# Tuning an antibody against a DUF1844 domain-containing protein

The starting design is an antibody Fv set against a largely helical surface of a bacterial DUF1844 domain-containing protein.

Target: MKKPSESAVDLKYLINHAISDMEITQSEYQQIMDMALSDGIIDQEEKALLAQFQEMISNGTVKRVRG

Starting design: VH: EVHLVESGGALVKPGGSLKLSCAASGFTSNVNSLSWVRQTPDKRLEWVATINLLLNLIYYPDSVKGQFTISRDNAKNTLYLQMSSLKSEDTAMYYCSIKKKIDKDYWGQGTSVTVSS VL: DVLMTQTPLSLPVSLGDQASISCKSSQSLLYYYGITDLEWYLQKPGQSPKLLVYKVSKRLSGVPDRFSGSGSGTDFTLKISRVEAEDLGTYYCFQSYGLTYAFGGGTKLEIK

Folding the sequences together gives this model.
Amino acid sequence: MKKPSESAVDLKYLINHAISDMEITQSEYQQIMDMALSDGIIDQEEKALLAQFQEMISNGTVKRVRG
Amino acid sequence: EVHLVESGGALVKPGGSLKLSCAASGFTSNVNSLSWVRQTPDKRLEWVATINLLLNLIYYPDSVKGQFTISRDNAKNTLYLQMSSLKSEDTAMYYCSIKKKIDKDYWGQGTSVTVSS
Amino acid sequence: DVLMTQTPLSLPVSLGDQASISCKSSQSLLYYYGITDLEWYLQKPGQSPKLLVYKVSKRLSGVPDRFSGSGSGTDFTLKISRVEAEDLGTYYCFQSYGLTYAFGGGTKLEIK
């Protein structure tokens, strides 16, 4: 239950929470992607944020682990 | 390890300005956030400025928003806090902190700021 | 703004006692997916604060298992099952709900 005007803050907070130990579970990854999709059209800031997040995973900065 | 040394703390009159510096050395790659935290004489802690590099976000609490500016110089591995319109309630020990992740969180020794007539 | 209230302000103990420190927030820290970001710091005299517990109950590597964090919503607790001399100092709770940040007022754990 989030207000539309808070969607970018919610995505930032959820990512910050999930990667605090630089590890991410599949469940946490899916939560982030579900949050991003719930906003409908993703603005440029959210696109950049998601690209940076996915890059951190693909380059090993954030390690995937079993939940 | 990362070592942090704050400097620039001083006695300043109300209304004055001061710029604090935090020099980082050691293994300074992969930093996720850069922060200033102050501790007032009554031992209360306040997180007063943060750059979250992963989220491209700068945070200030309402108490210092518009008054403090956090910045950094990547070439010098230095974090700054520009403070203006200083008030007696800004009297505190100011710590810098950098975080690579939750269990790799590094703090300096602090630098003392006193705002007094 | 979320206000964090700690009790007690001072907690005198004997070594070997159990200690319990309470932290209350002015609003629920429960977020989507059951997420709660509540941390506990210890500051020993002459030192900077050090993180002990994050996400309510997760101890950092190297933090003894006599430290136990718990709670939900607005009410959180840090327990120390057997206080040792190195546990003395001031404990702070900390919240980062919605990327806002606030510490509690602190609890000084000291020898009676």

Numbering runs sequentially along each chain. The light-chain loops gather around target Asp10, Tyr13 and His17, while the heavy-chain loops cover target Asn16 and the stretch from Ile19 to Met22. Every structure and every shift in binding described here is computed, not measured.

## Light-chain Y97E

Light-chain Tyr97 only grazes target Tyr13. If Y97E is made, the binder is predicted to bind far worse, and no reliable pose emerges. So faint a contact hardly explains this, but the new charge may be poorly tolerated.

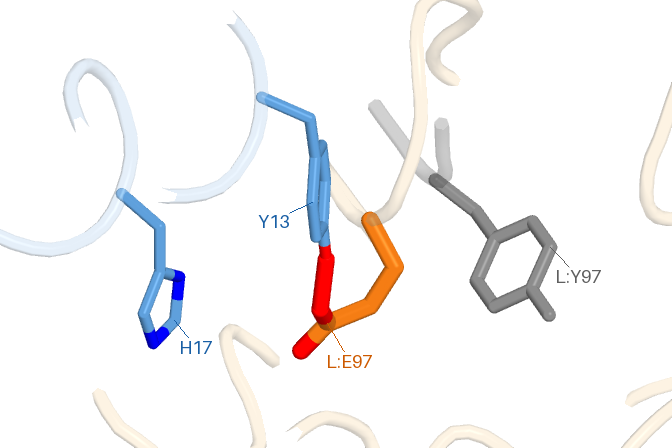
Light-chain Y97E near target Tyr13 and His17, with the old side chain gray, the new one orange and target residues blue. Each close-up shows one of several predicted models, with close polar atoms joined by dashes; the description keeps to bonds found in a majority of the models.

## Heavy-chain N32M

Heavy-chain Asn32 rests against target Met22. With N32M in place, the candidate roughly matches the running best in predicted binding. Methionine keeps the same partner and apparently adds little.

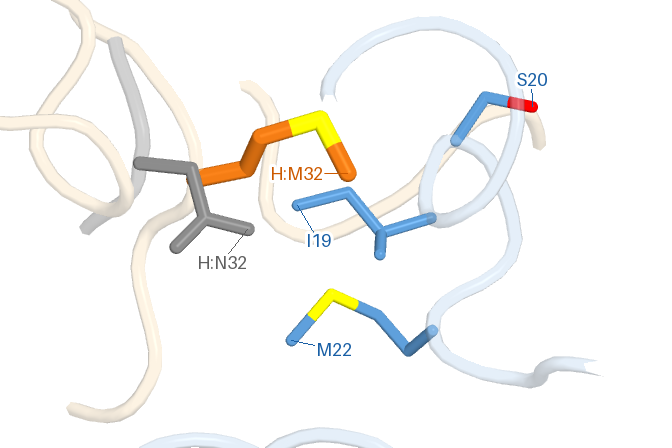
Heavy-chain N32M near target Ile19, Ser20 and Met22.

## Light-chain Y31T and I35V

Light-chain Tyr31 hydrogen-bonds to target Asp10 and lies against Tyr13, while light-chain Ile35 touches target His17. The binder is altered by Y31T and I35V, and its predicted grip is greatly loosened. The pose becomes uncertain. Both side chains shrink, probably sacrificing packing, but neither can be blamed alone.

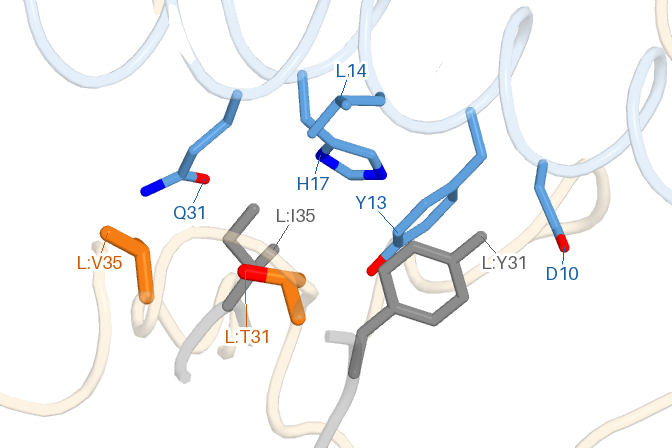
Light-chain Y31T and I35V near target Asp10, Tyr13, Leu14, His17 and Gln31.

## Heavy-chain L57I

Heavy-chain Leu57 just brushes target Lys12. If L57I is made, the binder is expected to bind about equally well. Isoleucine sits more snugly on Lys12, but light-chain contacts with target Lys2 and Asp10 slip, perhaps cancelling any gain.

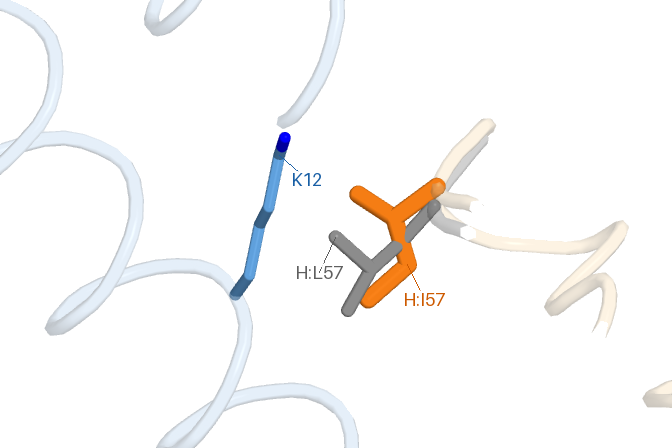
Heavy-chain L57I beside target Lys12.

## Light-chain D37N

Light-chain Asp37 hydrogen-bonds to target Tyr13 and His17. With D37N in place, the candidate is predicted to fall far short of the running best, and it cannot be placed with confidence. Asparagine is nearly the same size, which suggests that the carboxylate's charge and paired acceptor oxygens matter.

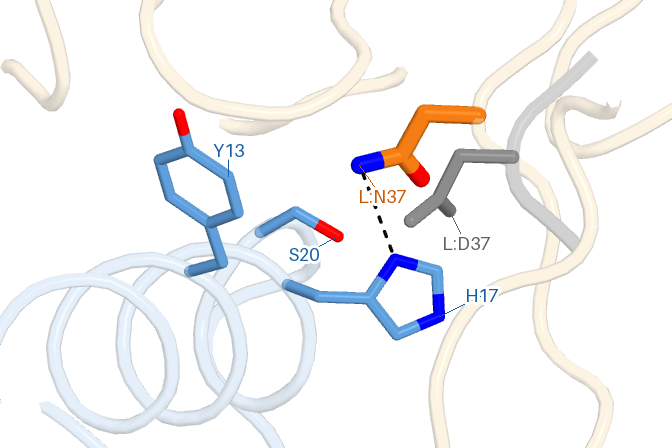
Light-chain D37N near target Tyr13, His17 and Ser20.

## Light-chain Y31F

Y31F removes the hydroxyl from light-chain Tyr31, which hydrogen-bonds to target Asp10 and packs against Asp10 and Tyr13. The binder's predicted grip is thereby tightened. Phenylalanine gives up the bond but also reaches target Leu14 and Met35, and this nonpolar packing likely outweighs the loss. The candidate becomes the running best.

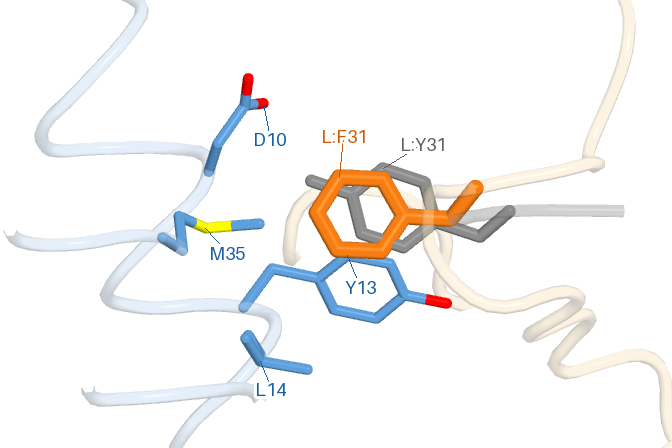
Light-chain Y31F among target Asp10, Tyr13, Leu14 and Met35.

## Light-chain Y33N

Light-chain Tyr33 lies against target Leu14 and Gln31 and hydrogen-bonds to the Gln31 backbone. If Y33N is made, predicted binding is far worse, with no dependable pose. Asparagine is probably too short to span these partners.

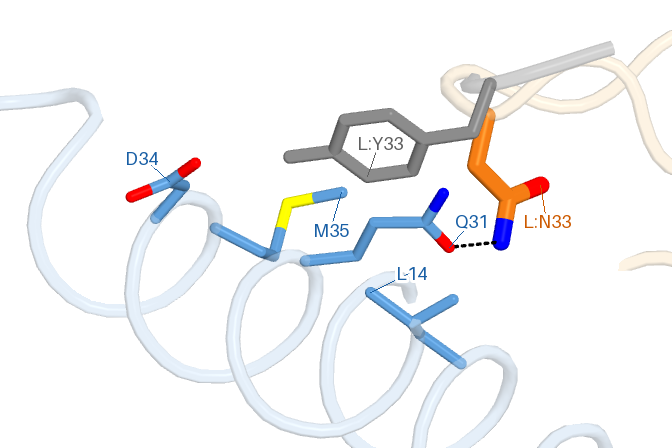
Light-chain Y33N near target Leu14, Gln31, Asp34 and Met35.

## Light-chain Y33V

Y33V puts a small hydrophobic residue in place of the same tyrosine on target Leu14 and Gln31. The candidate is predicted to underperform the running best by a wide margin, again without a settled pose. Hydrophobicity alone seems unable to replace tyrosine's reach and hydrogen bond.

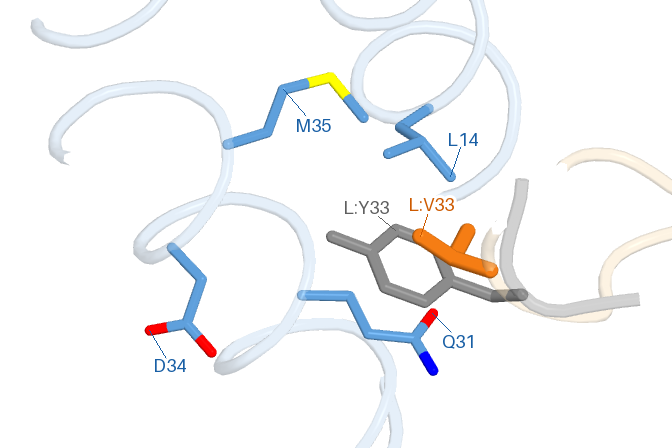
Light-chain Y33V near target Leu14, Gln31, Asp34 and Met35.

## Heavy-chain N32D and light-chain I35T

In the running best, heavy-chain Asn32 hydrogen-bonds to the target's Ser20 backbone, and light-chain Ile35 touches target His17. N32D and I35T together greatly loosen the modelled grip, leaving the pose unresolved. Aspartate may be repelled by target Asp21, and threonine offers less nonpolar surface; either could be responsible.

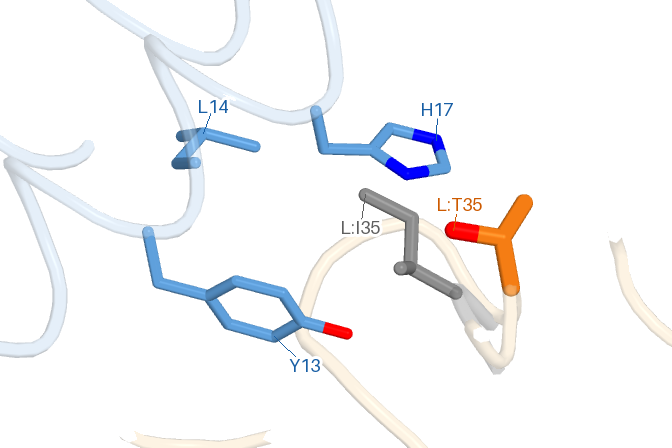
Light-chain I35T, laid onto the earlier design's pose, near target Tyr13, Leu14 and His17.

## Light-chain F31Y and G98N

Light-chain Phe31 contacts target Asp10, Tyr13, Leu14 and Met35, while light-chain Gly98 skims target Val9 and Tyr13. If F31Y and G98N are made, the binder is expected to bind worse. Asn98 meets Tyr13, and Tyr31 bonds to Asp10 again but loses Leu14 and Met35. Given the earlier Y31F result, the reversion probably contributes; the role of Asn98 is unclear.

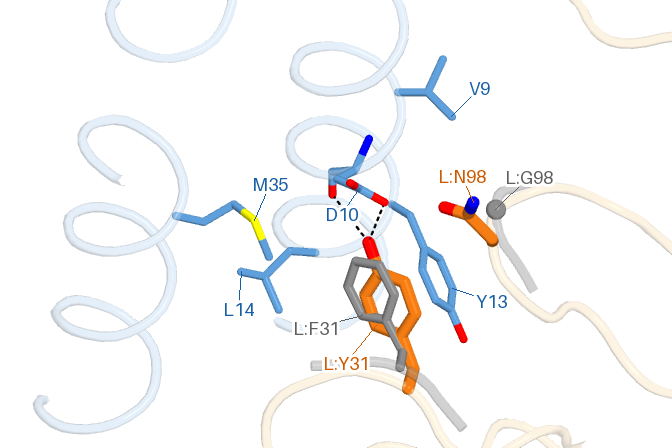
Light-chain F31Y and G98N near target Val9, Asp10, Tyr13, Leu14 and Met35.

## Light-chain Y97G

Light-chain Tyr97 now leans on target Tyr13. With Y97G in place, the candidate about matches the running best in predicted binding. Glycine hardly reaches Tyr13, and other contacts rearrange, with light-chain Tyr32 bonding to target Asp10. The ring seems dispensable, so the trouble with Y97E more likely comes from glutamate itself.

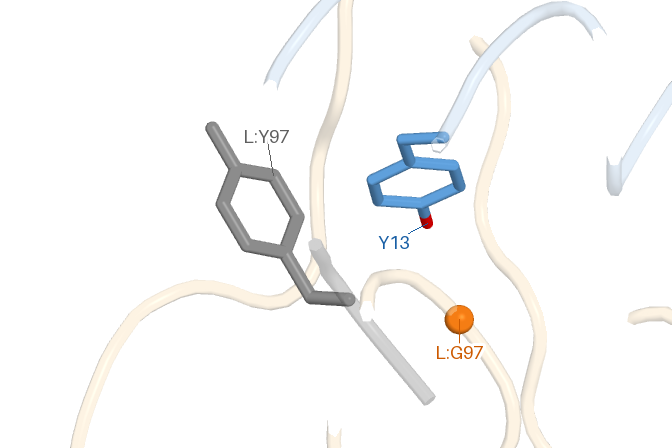
Light-chain Y97G beside target Tyr13.

## Light-chain F31R

The binder is altered by F31R, replacing the light-chain ring that sits among target Asp10, Tyr13, Leu14 and Met35. Its predicted grip is greatly loosened, and no convincing pose remains. Although arginine could pair with Asp10, its charge probably suits Leu14 and Met35 poorly.

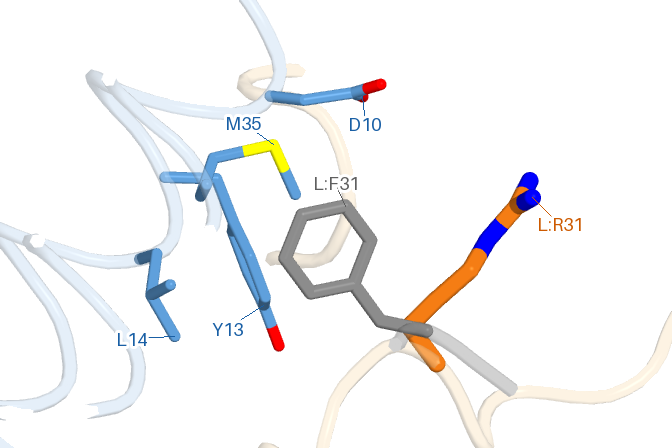
Light-chain F31R near target Asp10, Tyr13, Leu14 and Met35.

## Light-chain F31V

F31V keeps light-chain position 31 nonpolar but removes the ring from those same partners. If it is made, the binder is predicted to bind far worse, with its placement in doubt. Valine is likely too small to bridge the patch.

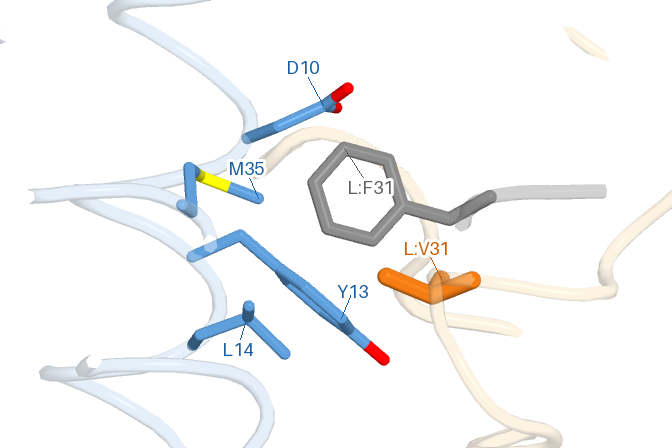
Light-chain F31V near target Asp10, Tyr13, Leu14 and Met35.

## Heavy-chain N52T and light-chain G98K

Heavy-chain Asn52 hydrogen-bonds to target Asn16, and light-chain Gly98 lightly touches target Val9 and Tyr13. With N52T and G98K in place, the candidate is predicted to outperform the running best. Lys98 lies along Val9 and Tyr13 and forms a salt bridge with target Asp10. Thr52 loses the hydrogen bond, but heavy-chain Leu53 and Leu55 gain packing on target Ala48, Gln52 and Met56. Either effect could explain the gain, and both changes carry forward.

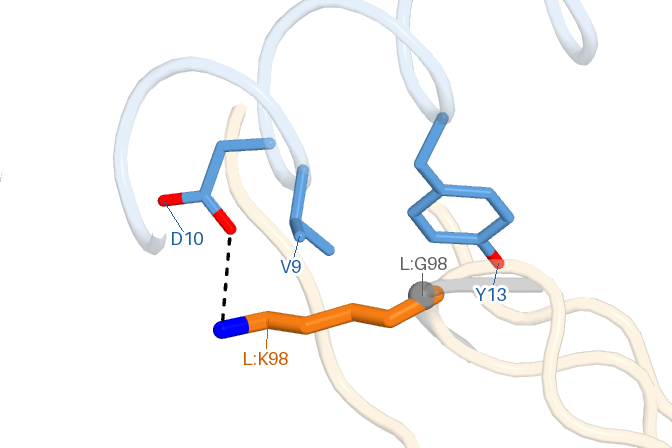
Light-chain G98K near target Val9, Asp10 and Tyr13.

## Heavy-chain L55W and light-chain Y32F

Heavy-chain Leu55 nestles against target Ala48, Leu49 and Gln52, while light-chain Tyr32 touches target Met35. The binder is altered by L55W and Y32F, and its computed grip is much loosened. Trp55 trades Ala48 for target Lys12 and Ile15, and Phe32 adds target Asp10. Meanwhile, heavy-chain Ile102 loses its backbone hydrogen bond to target Ser20. The bulky tryptophan may displace the heavy chain, though the two changes are not separated.

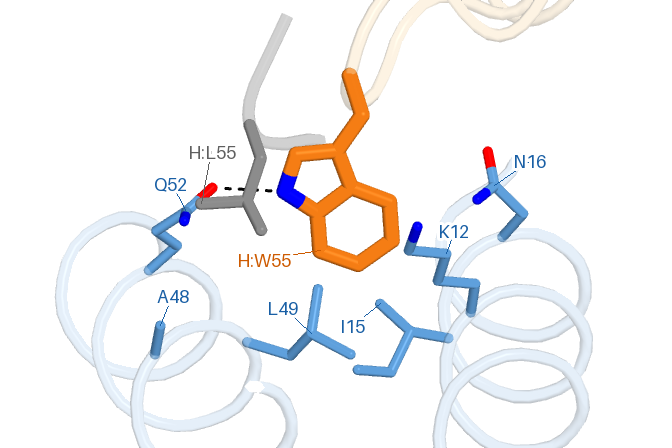
Heavy-chain L55W near target Lys12, Ile15, Asn16, Ala48, Leu49 and Gln52.

## Light-chain F31W

F31W enlarges the light-chain ring resting on target Asp10, Tyr13, Leu14 and Met35. If it is made, the binder is expected to bind worse. Tryptophan keeps those partners and hydrogen-bonds to Asp10, but light-chain Tyr33 loses its bond to the target's Gln31 backbone. The extra bulk may nudge the loop aside.

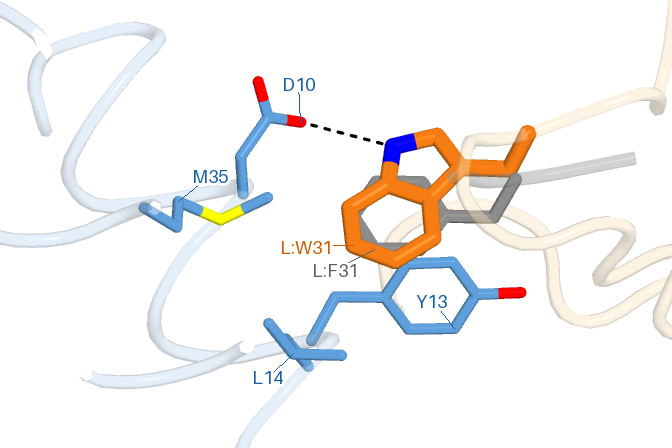
Light-chain F31W among target Asp10, Tyr13, Leu14 and Met35.

## Heavy-chain N32F

Heavy-chain Asn32 now makes only glancing contact with target Asn16, Ile19, Ser20 and Met22. With N32F in place, the candidate is predicted to outperform the running best. Phenylalanine presses against Asn16, Ile19 and Ser20, and heavy-chain Asn30 and Ile102 pick up target Thr61 and Asp21, respectively. A broad, rigid ring probably fills this space better than asparagine or the methionine tried in the starting design. The change is kept.

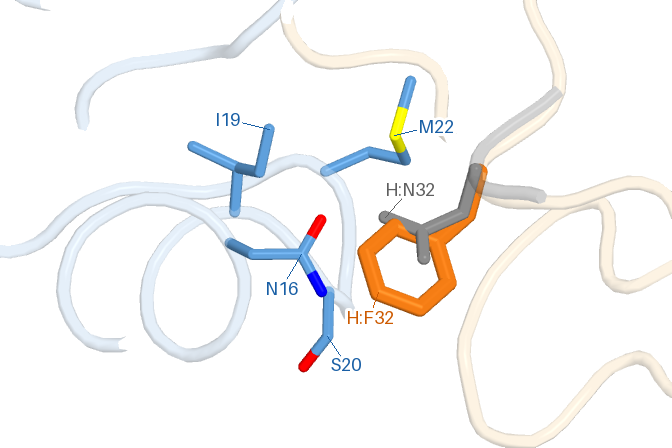
Heavy-chain N32F near target Asn16, Ile19, Ser20 and Met22.

## The final design

The best design overall carries heavy-chain N32F and N52T with light-chain Y31F and G98K. It is predicted to bind far better than the start, with a confidently modelled interface.

Final design: VH: EVHLVESGGALVKPGGSLKLSCAASGFTSNVFSLSWVRQTPDKRLEWVATITLLLNLIYYPDSVKGQFTISRDNAKNTLYLQMSSLKSEDTAMYYCSIKKKIDKDYWGQGTSVTVSS VL: DVLMTQTPLSLPVSLGDQASISCKSSQSLLFYYGITDLEWYLQKPGQSPKLLVYKVSKRLSGVPDRFSGSGSGTDFTLKISRVEAEDLGTYYCFQSYKLTYAFGGGTKLEIK

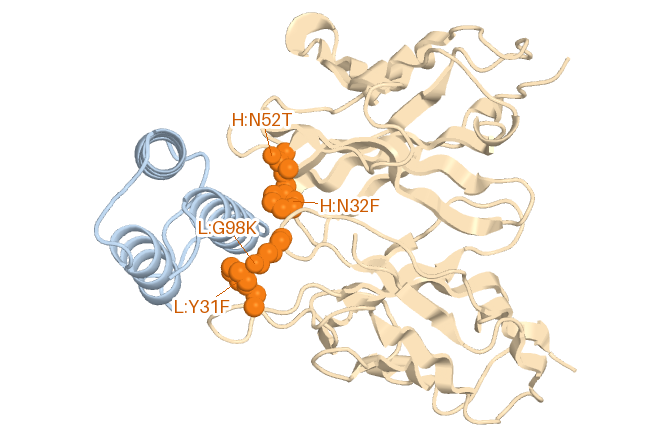
The whole final complex, with the target pale blue, the binder pale orange and side chains that differ from the start as orange spheres.

## What this target wants

On the light chain, the predictions favor phenylalanine at 31 against target Tyr13, Leu14 and Met35, tyrosine at 33 reaching target Gln31, and aspartate at 37 bonding to target Tyr13 and His17. Ile35 is best retained, although it is only altered in paired changes. Lysine at 98 complements target Asp10, but is favored only in combination with heavy-chain Thr52.

On the heavy chain, they favor phenylalanine at 32 over target Asn16, Ile19 and Ser20. The modelled interface also rests on leucines at 53 to 55, which cover target Ile15, Leu49 and Met56, and on Lys101 and Ile102 along the target's Ser20 to Met22 stretch.

The predictions argue against small, charged or oversized residues at light-chain 31, short side chains at 33, neutralizing Asp37 and placing glutamate at 97. Aspartate at heavy-chain 32 and tryptophan at heavy-chain 55 are suspect, though neither is tested alone.